# Fitting a nanobody to a BlaI family repressor

A surface that mixes aromatic rings, charged side chains and exposed backbone poses an awkward chemical problem. A binder must cover the rings while finding partners for the polar groups it shields from water. The target here, a BlaI family transcriptional regulator (penicillinase repressor) from Desulfitobacterium, presented such a surface to a nanobody. All structures and outcomes below were computed, and none was measured.

Target sequence: MANKKVGLSDSEWKILKVLWEHYPLSCRQIENQLKEDTGWTRHDIFSFLKRMEVKGAVHRKEASPHHLYYPILDYQEAVADETRSFLKKLWDGNLGLMVSSMVREEKLGEKEIDELMKSLQEAKKGLGGELK

Starting nanobody: QVQLQESGGGLVQAGGSLRLSCVASGRISDDDLHVWFRQAPGKERKFVAAIHNGDTIYAESVKGRFTISRDNAKNTVHLQMNSLKPEDTAVYYCHSNPRRSFLGYWGKGTQVTVSS

Residues are numbered sequentially along each chain, without an antibody numbering scheme. In the starting model, all three binding loops, CDR1 to CDR3, met target Tyr23. CDR2 also lay against the target strands bearing His59, Lys61 and Tyr70, while CDR3 and the framework reached target Asp74 through Glu77. Each candidate was made from, and compared with, the best design so far, called the parent.

## Leu33→Pro and Arg99→Leu

Binder Leu33, in CDR1, rested against target Tyr23, Tyr70 and Pro71 and made a backbone hydrogen bond to Tyr23. Binder Arg99, in CDR3, lay against the same tyrosine and bonded to its backbone.

With both substitutions, predicted binding moved sharply downward, and the parent was kept. The candidate could not be placed reliably on the target. Proline lacks a backbone NH and leucine lacks arginine's side-chain donors, so either could have disrupted the bonding around target Tyr23.

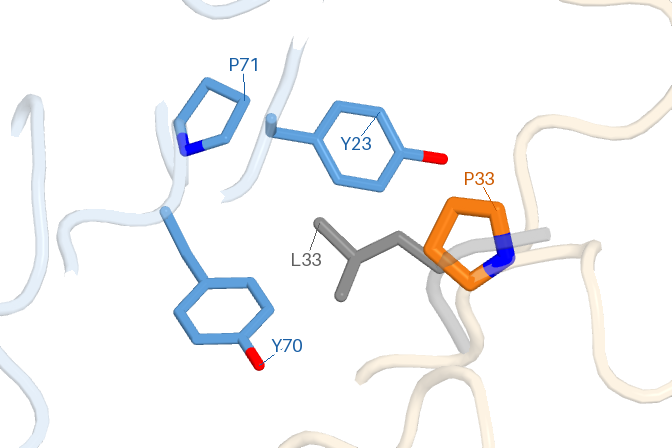
Leu33→Pro is laid onto the parent's pose beside target Tyr23, Tyr70 and Pro71, with the old side chain gray, the new one orange and target residues blue. The close-ups each come from a single predicted structure, whose polar contacts are dashed; the discussion ignores those that don't recur across predictions.

## Phe102→Trp

Binder Phe102, in CDR3, leaned on target Tyr75. When the tryptophan candidate was compared with the parent, its predicted binding was judged about equivalent, and the parent stayed. The indole met the same tyrosine, so the larger ring apparently found nothing further to use.

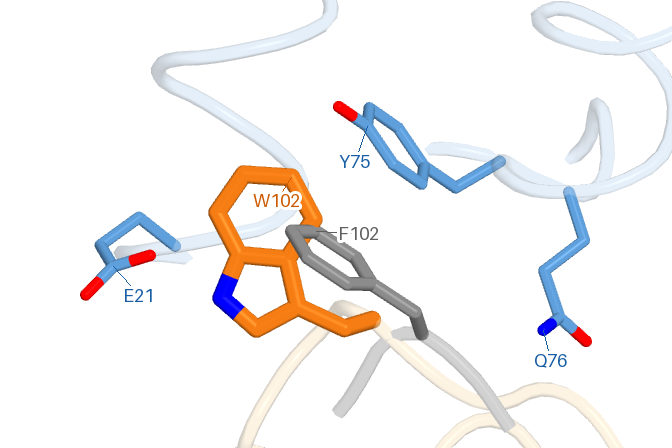
Phe102→Trp is shown with target Glu21, Tyr75 and Gln76.

## Asp55→Lys and Gly104→Gln

Binder Asp55, in CDR2, only grazed target Lys61 and Tyr70, while Gly104, in CDR3, made a backbone hydrogen bond to target Gln76.

This candidate's computed affinity was far lower than the parent's, and it was dropped. No dependable pose emerged. A positive charge near target Lys61 might have been repelled, or glutamine might have crowded CDR3, but the two effects could not be separated.

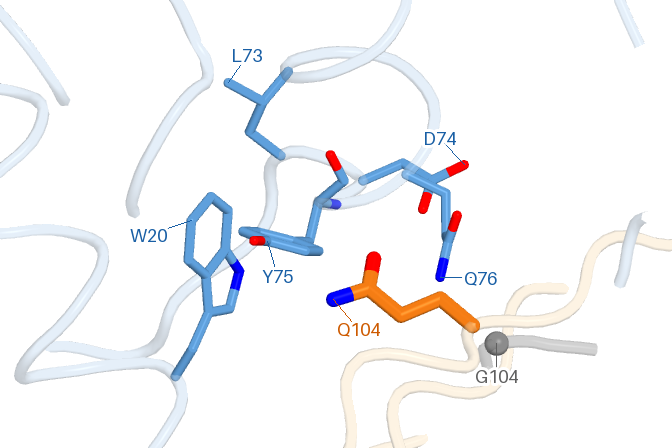
Gly104→Gln is shown with target Trp20, Leu73, Asp74, Tyr75 and Gln76.

## Gly104→Phe

This substitution changed only the binder glycine whose backbone bonded to target Gln76. It amounted to a downgrade in predicted binding, and glycine was retained.

Phe104 lay against target Asp74 and Tyr75, but the bond to Gln76 was gone. The new packing probably came at the cost of a close approach or backbone conformation that glycine, having no side chain, allowed.

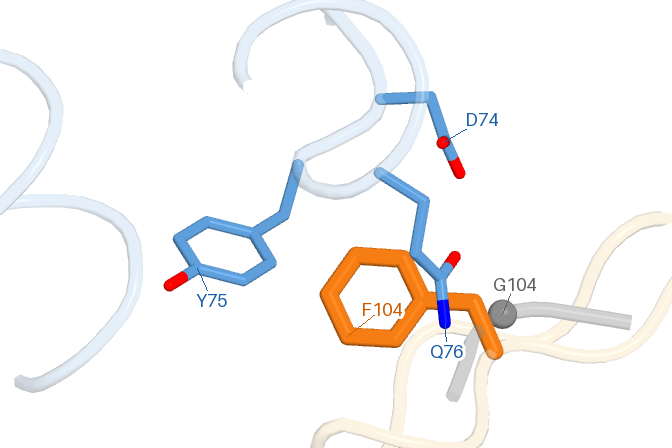
Gly104→Phe is shown beside target Asp74, Tyr75 and Gln76.

## Ile57→Ser, Asn97→Arg and Pro98→Phe

Binder Ile57, in CDR2, sat against target His59, Lys61 and Tyr70. In CDR3, Asn97 made a backbone hydrogen bond to target Tyr23, which Pro98 only brushed.

When these substitutions were modeled, the complex was destabilized, so none was kept. Ser57 hydrogen-bonded to target His59 and still touched Lys61, but no longer reached Tyr70. Arg97 kept the backbone bond and packed against target Trp20 and Tyr23, while Phe98 remained peripheral. Elsewhere, binder Leu33 lost its bond to Tyr23 and its contact with Pro71, and Gly104 lost its bond to Gln76. Reduced packing at 57 or added bulk in CDR3 may have shifted the fit.

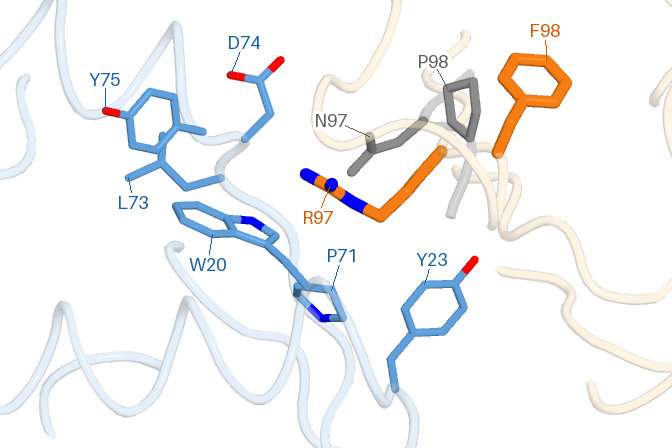
Asn97→Arg and Pro98→Phe are shown with target residues including Trp20, Tyr23 and Pro71.

## Phe102→Leu

Here the binder ring resting on target Tyr75 became an aliphatic side chain. Carrying leucine, the binder was essentially unchanged in predicted binding, and the parent remained. Leu102 still contacted Tyr75, suggesting that this position had no particular need for an aromatic ring.

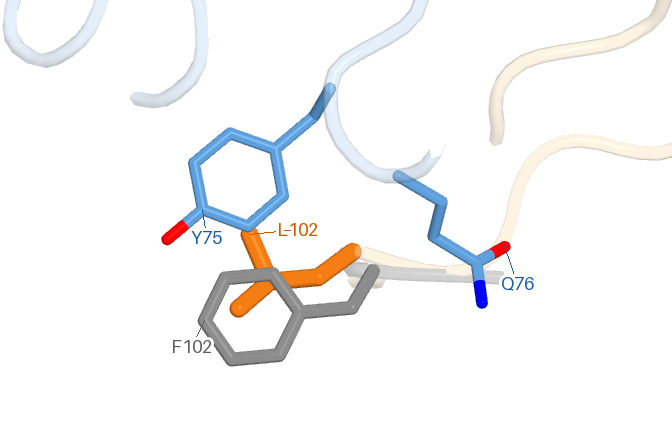
Phe102→Leu is shown beside target Tyr75 and Gln76.

## Leu103→Tyr and Gly104→Leu

Both original binder residues engaged target Gln76, Leu103 through packing and Gly104 through its backbone hydrogen bond.

The direction of predicted binding was downward, and the pair was discarded. Tyr103 scarcely reached Gln76, and Leu104 made only glancing contact with target Asp74 and Gln76. The larger residues may have pushed this stretch away. That fitted the other substitutions at 104, although the tyrosine could have contributed.

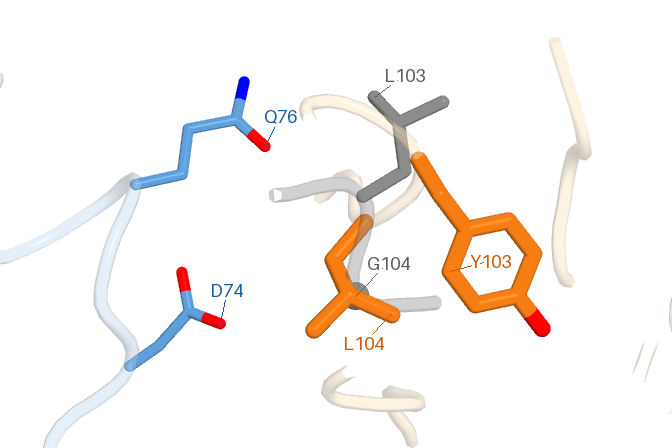
Leu103→Tyr and Gly104→Leu are shown with target Asp74 and Gln76.

## Ser29→Phe, Arg100→Gly and Phe102→Gly

Binder Ser29, in CDR1, had no lasting contact with the target. In CDR3, Arg100 brushed target Glu21 and Phe102 lay against target Tyr75.

Set against the parent, this candidate was judged better in predicted binding, and it became the new parent. Gly100 formed a backbone-to-backbone hydrogen bond with target Trp20. Gly102 only skimmed Tyr75 and Gln76, and Phe29 found no steady partner. Binder Arg99 gained packing against target Glu21 and a bond to its backbone, and binder Ser101 took up contact with Tyr75.

The glycines plausibly let CDR3 settle differently, though no single substitution could be credited. Binder Gly104 lost its bond to Gln76, so that bond was evidently dispensable in this arrangement.

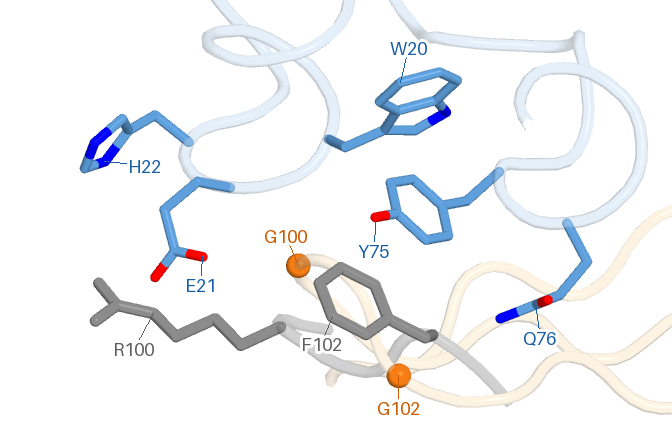
Arg100→Gly and Phe102→Gly are shown with target Trp20, Glu21, His22, Tyr75 and Gln76.

## Asp32→Leu, Tyr58→Phe and Gly100→Arg

In the new parent, binder Asp32 lightly touched target Tyr23, binder Tyr58 lightly touched target His59, and Gly100 held the backbone bond to target Trp20.

The candidate's expected affinity was similar to the parent's, and it was not adopted. Leu32 and Phe58 remained marginal. Arg100 kept the Trp20 bond and added packing and a salt bridge with target Glu21, while binder Asn97 gained bonds to target Tyr23 and Pro71. The Trp20 bond therefore did not require glycine. The contacts did not explain why these additions brought no net gain.

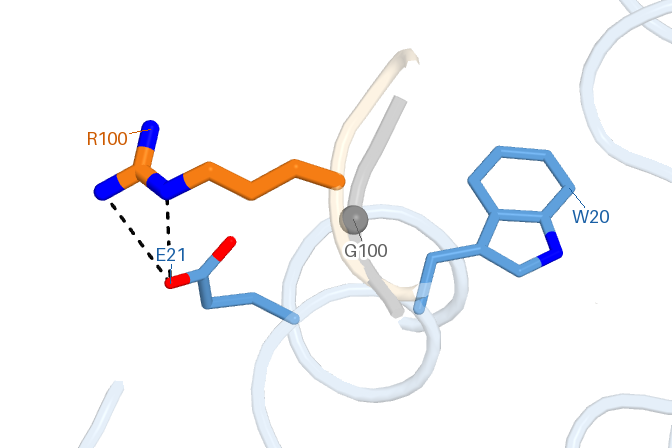
Gly100→Arg is shown beside target Trp20 and Glu21.

## Asp55→Asn, Gly100→Leu and Ser101→Asp

Binder Asp55 sat at the fringe of target Lys61 and Tyr70, Gly100 bonded to target Trp20, and Ser101 rested on target Tyr75.

Together the substitutions were a large downgrade in predicted binding, and the parent stood. The model gave no trustworthy placement, leaving the cause uncertain. Possibilities included the loss of a negative charge near target Lys61, crowding by leucine, and an added carboxylate near target Glu21.

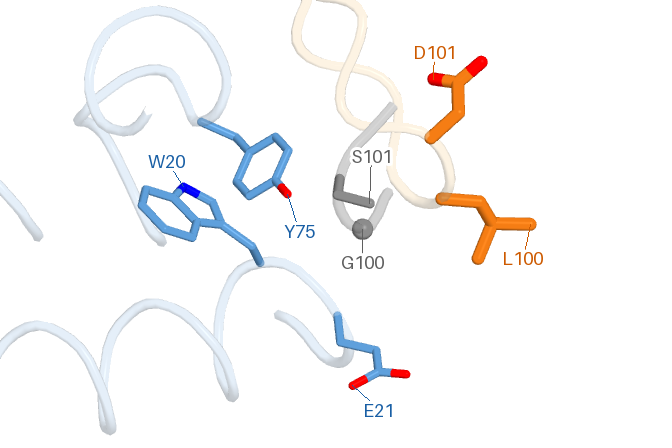
Gly100→Leu and Ser101→Asp are shown with target Trp20, Glu21 and Tyr75.

## Asp32→Val and Arg99→Tyr

Binder Asp32 only grazed target Tyr23, whereas Arg99 lay against target Glu21 and Tyr23 and hydrogen-bonded to the backbone of each.

The modeled complex was strongly destabilized, and the candidate was rejected. Val32 stayed marginal, and Tyr99 made no persistent contact. Binder Asp31, Phe47 and Ser101 lost interactions with target Tyr23, His59 and Tyr75, respectively, although binder His52 gained contacts with Pro24 and Tyr70. Losing arginine was the likelier cause, since tyrosine cannot reproduce its flexible reach and multiple donors, but that substitution was never tested alone.

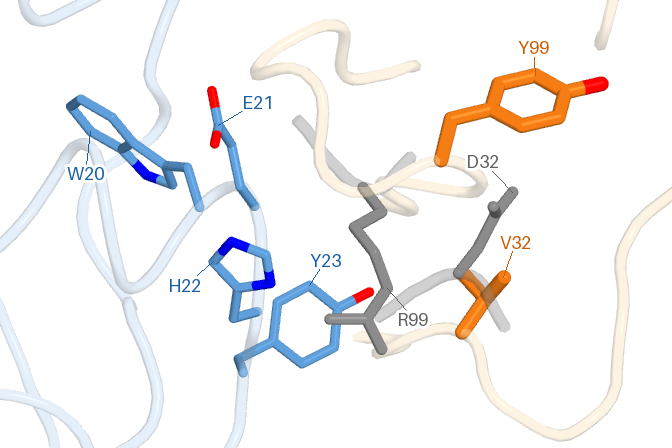
Arg99→Tyr and Asp32→Val are shown with target Trp20, Glu21, His22 and Tyr23.

## Leu33→Gly, Ile57→Thr and Tyr58→Phe

Binder Leu33 met target Tyr23 through packing and a backbone bond. Ile57 covered target His59, Lys61 and Tyr70, and Tyr58 just reached His59.

Carrying these substitutions, the binder was severely impaired in predicted binding, and the parent was retained. No reliable bound arrangement was found. Tyr58→Phe had already appeared in a neutral candidate, so suspicion fell mainly on the removal of nonpolar surface at positions 33 and 57.

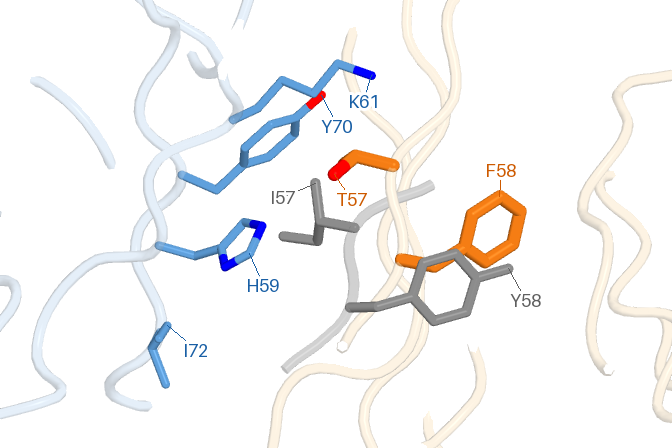
Ile57→Thr and Tyr58→Phe are shown with target His59, Lys61, Tyr70 and Ile72.

## Asn53→Tyr and Ile57→Leu

In CDR2, Asn53 had no consistent target partner, while Ile57 packed against target His59, Lys61 and Tyr70.

Predicted binding moved upward, and this candidate became the parent. Tyr53 also lacked a steady contact, Leu57 kept isoleucine's partners, and binder Asp55 gained a hydrogen bond to target Tyr70. Leucine preserves nonpolar bulk but branches farther from the backbone, which may have eased the fit of CDR2. An indirect effect of Tyr53 remained possible.

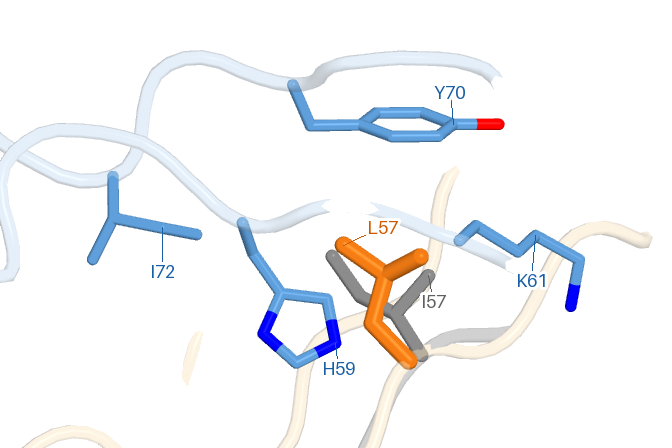
Ile57→Leu is shown among target His59, Lys61, Tyr70 and Ile72.

## Thr56→Trp and Asn97→Trp

Binder Thr56 made a backbone hydrogen bond to target Lys61. In this parent, Asn97 had only faint contacts with target Tyr23, Leu73, Asp74 and Tyr75.

The double tryptophan candidate was judged worse in computed binding and was set aside. Trp56 preserved the backbone bond, Trp97 pressed against target Trp20, Pro71 and Asp74, and binder His52 gained packing with Tyr70. However, binder Gly100 lost its bond to Trp20, and Arg99 and Ser101 lost their packing with target Glu21 and Tyr75. A bulky residue at 97 may have displaced the neighboring loop, though a cost from Trp56 could not be excluded.

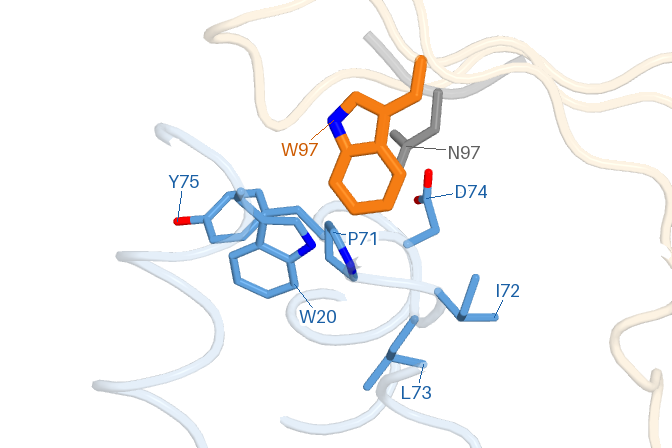
Asn97→Trp is shown with target residues including Trp20, Pro71 and Asp74.

## Asn97→Leu

This substitution replaced only binder Asn97, still in loose contact with target Tyr23 and Leu73 through Tyr75. The candidate's predicted affinity was higher than the parent's, and leucine was carried forward.

Leu97 made a backbone hydrogen bond to target Tyr23 and nestled against Pro71. Binder Leu33 regained contact with that proline, and His52 gained packing and a hydrogen bond with target Tyr70. In exchange, binder Arg99 lost its bond to the Glu21 backbone, and Ser101 lost its interactions with target Tyr75 and Gln76. A medium nonpolar side chain probably suited the surface of Pro71 without the crowding suspected for arginine and tryptophan.

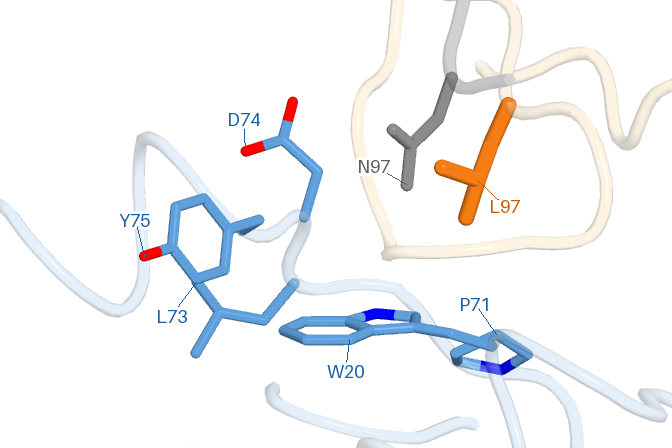
Asn97→Leu is shown with target Trp20, Pro71, Leu73, Asp74 and Tyr75.

## The resulting design

That last candidate was the best overall, combining Ser29→Phe, Asn53→Tyr, Ile57→Leu, Asn97→Leu, Arg100→Gly and Phe102→Gly. Its predicted binding was far better than that of the starting nanobody, and its interface was modeled with confidence.

Final nanobody: QVQLQESGGGLVQAGGSLRLSCVASGRIFDDDLHVWFRQAPGKERKFVAAIHYGDTLYAESVKGRFTISRDNAKNTVHLQMNSLKPEDTAVYYCHSLPRGSGLGYWGKGTQVTVSS

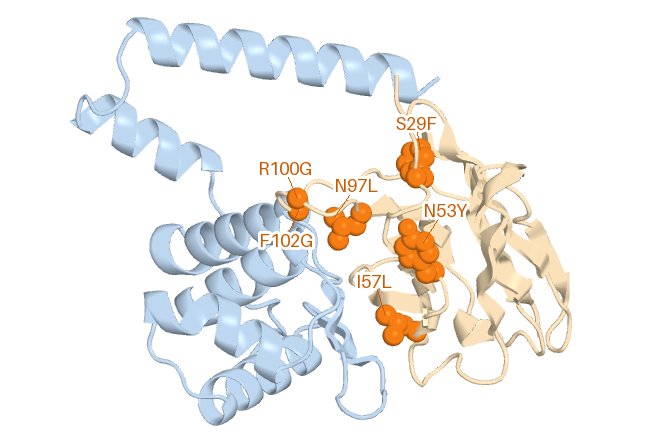
The whole final complex is shown with the target pale blue, the binder pale orange and the side chains that differ from the start as orange spheres.

## What this target wants from a binder

The predictions favored medium aliphatic side chains at binder positions 33, 57 and 97. Leucines there covered target Tyr23, Tyr70 and Pro71 and the adjoining His59 and Lys61, although only Leu97 had its benefit isolated. The predictions also favored keeping Arg99 as a donor to the target backbone at Tyr23.

Around these positions, binder His52 and Asp55 bonded to target Tyr70, and His95 and Trp106 to target Asp74. Framework Phe37 and Phe47 covered target Ile72, and Arg45 paired with target Glu77, though the framework was never varied. In CDR3, Gly100 and Gly102 bonded backbone to backbone with target Trp20 and Tyr75, and neither position appeared to need a large side chain.

The changes to avoid, on these predictions, were adding a side chain at 104, replacing Arg99, putting proline or glycine at 33, using small polar residues at 57, and placing very large residues at 97. Only the warning about 104 was backed by a single substitution, and the others were inferred from combined changes.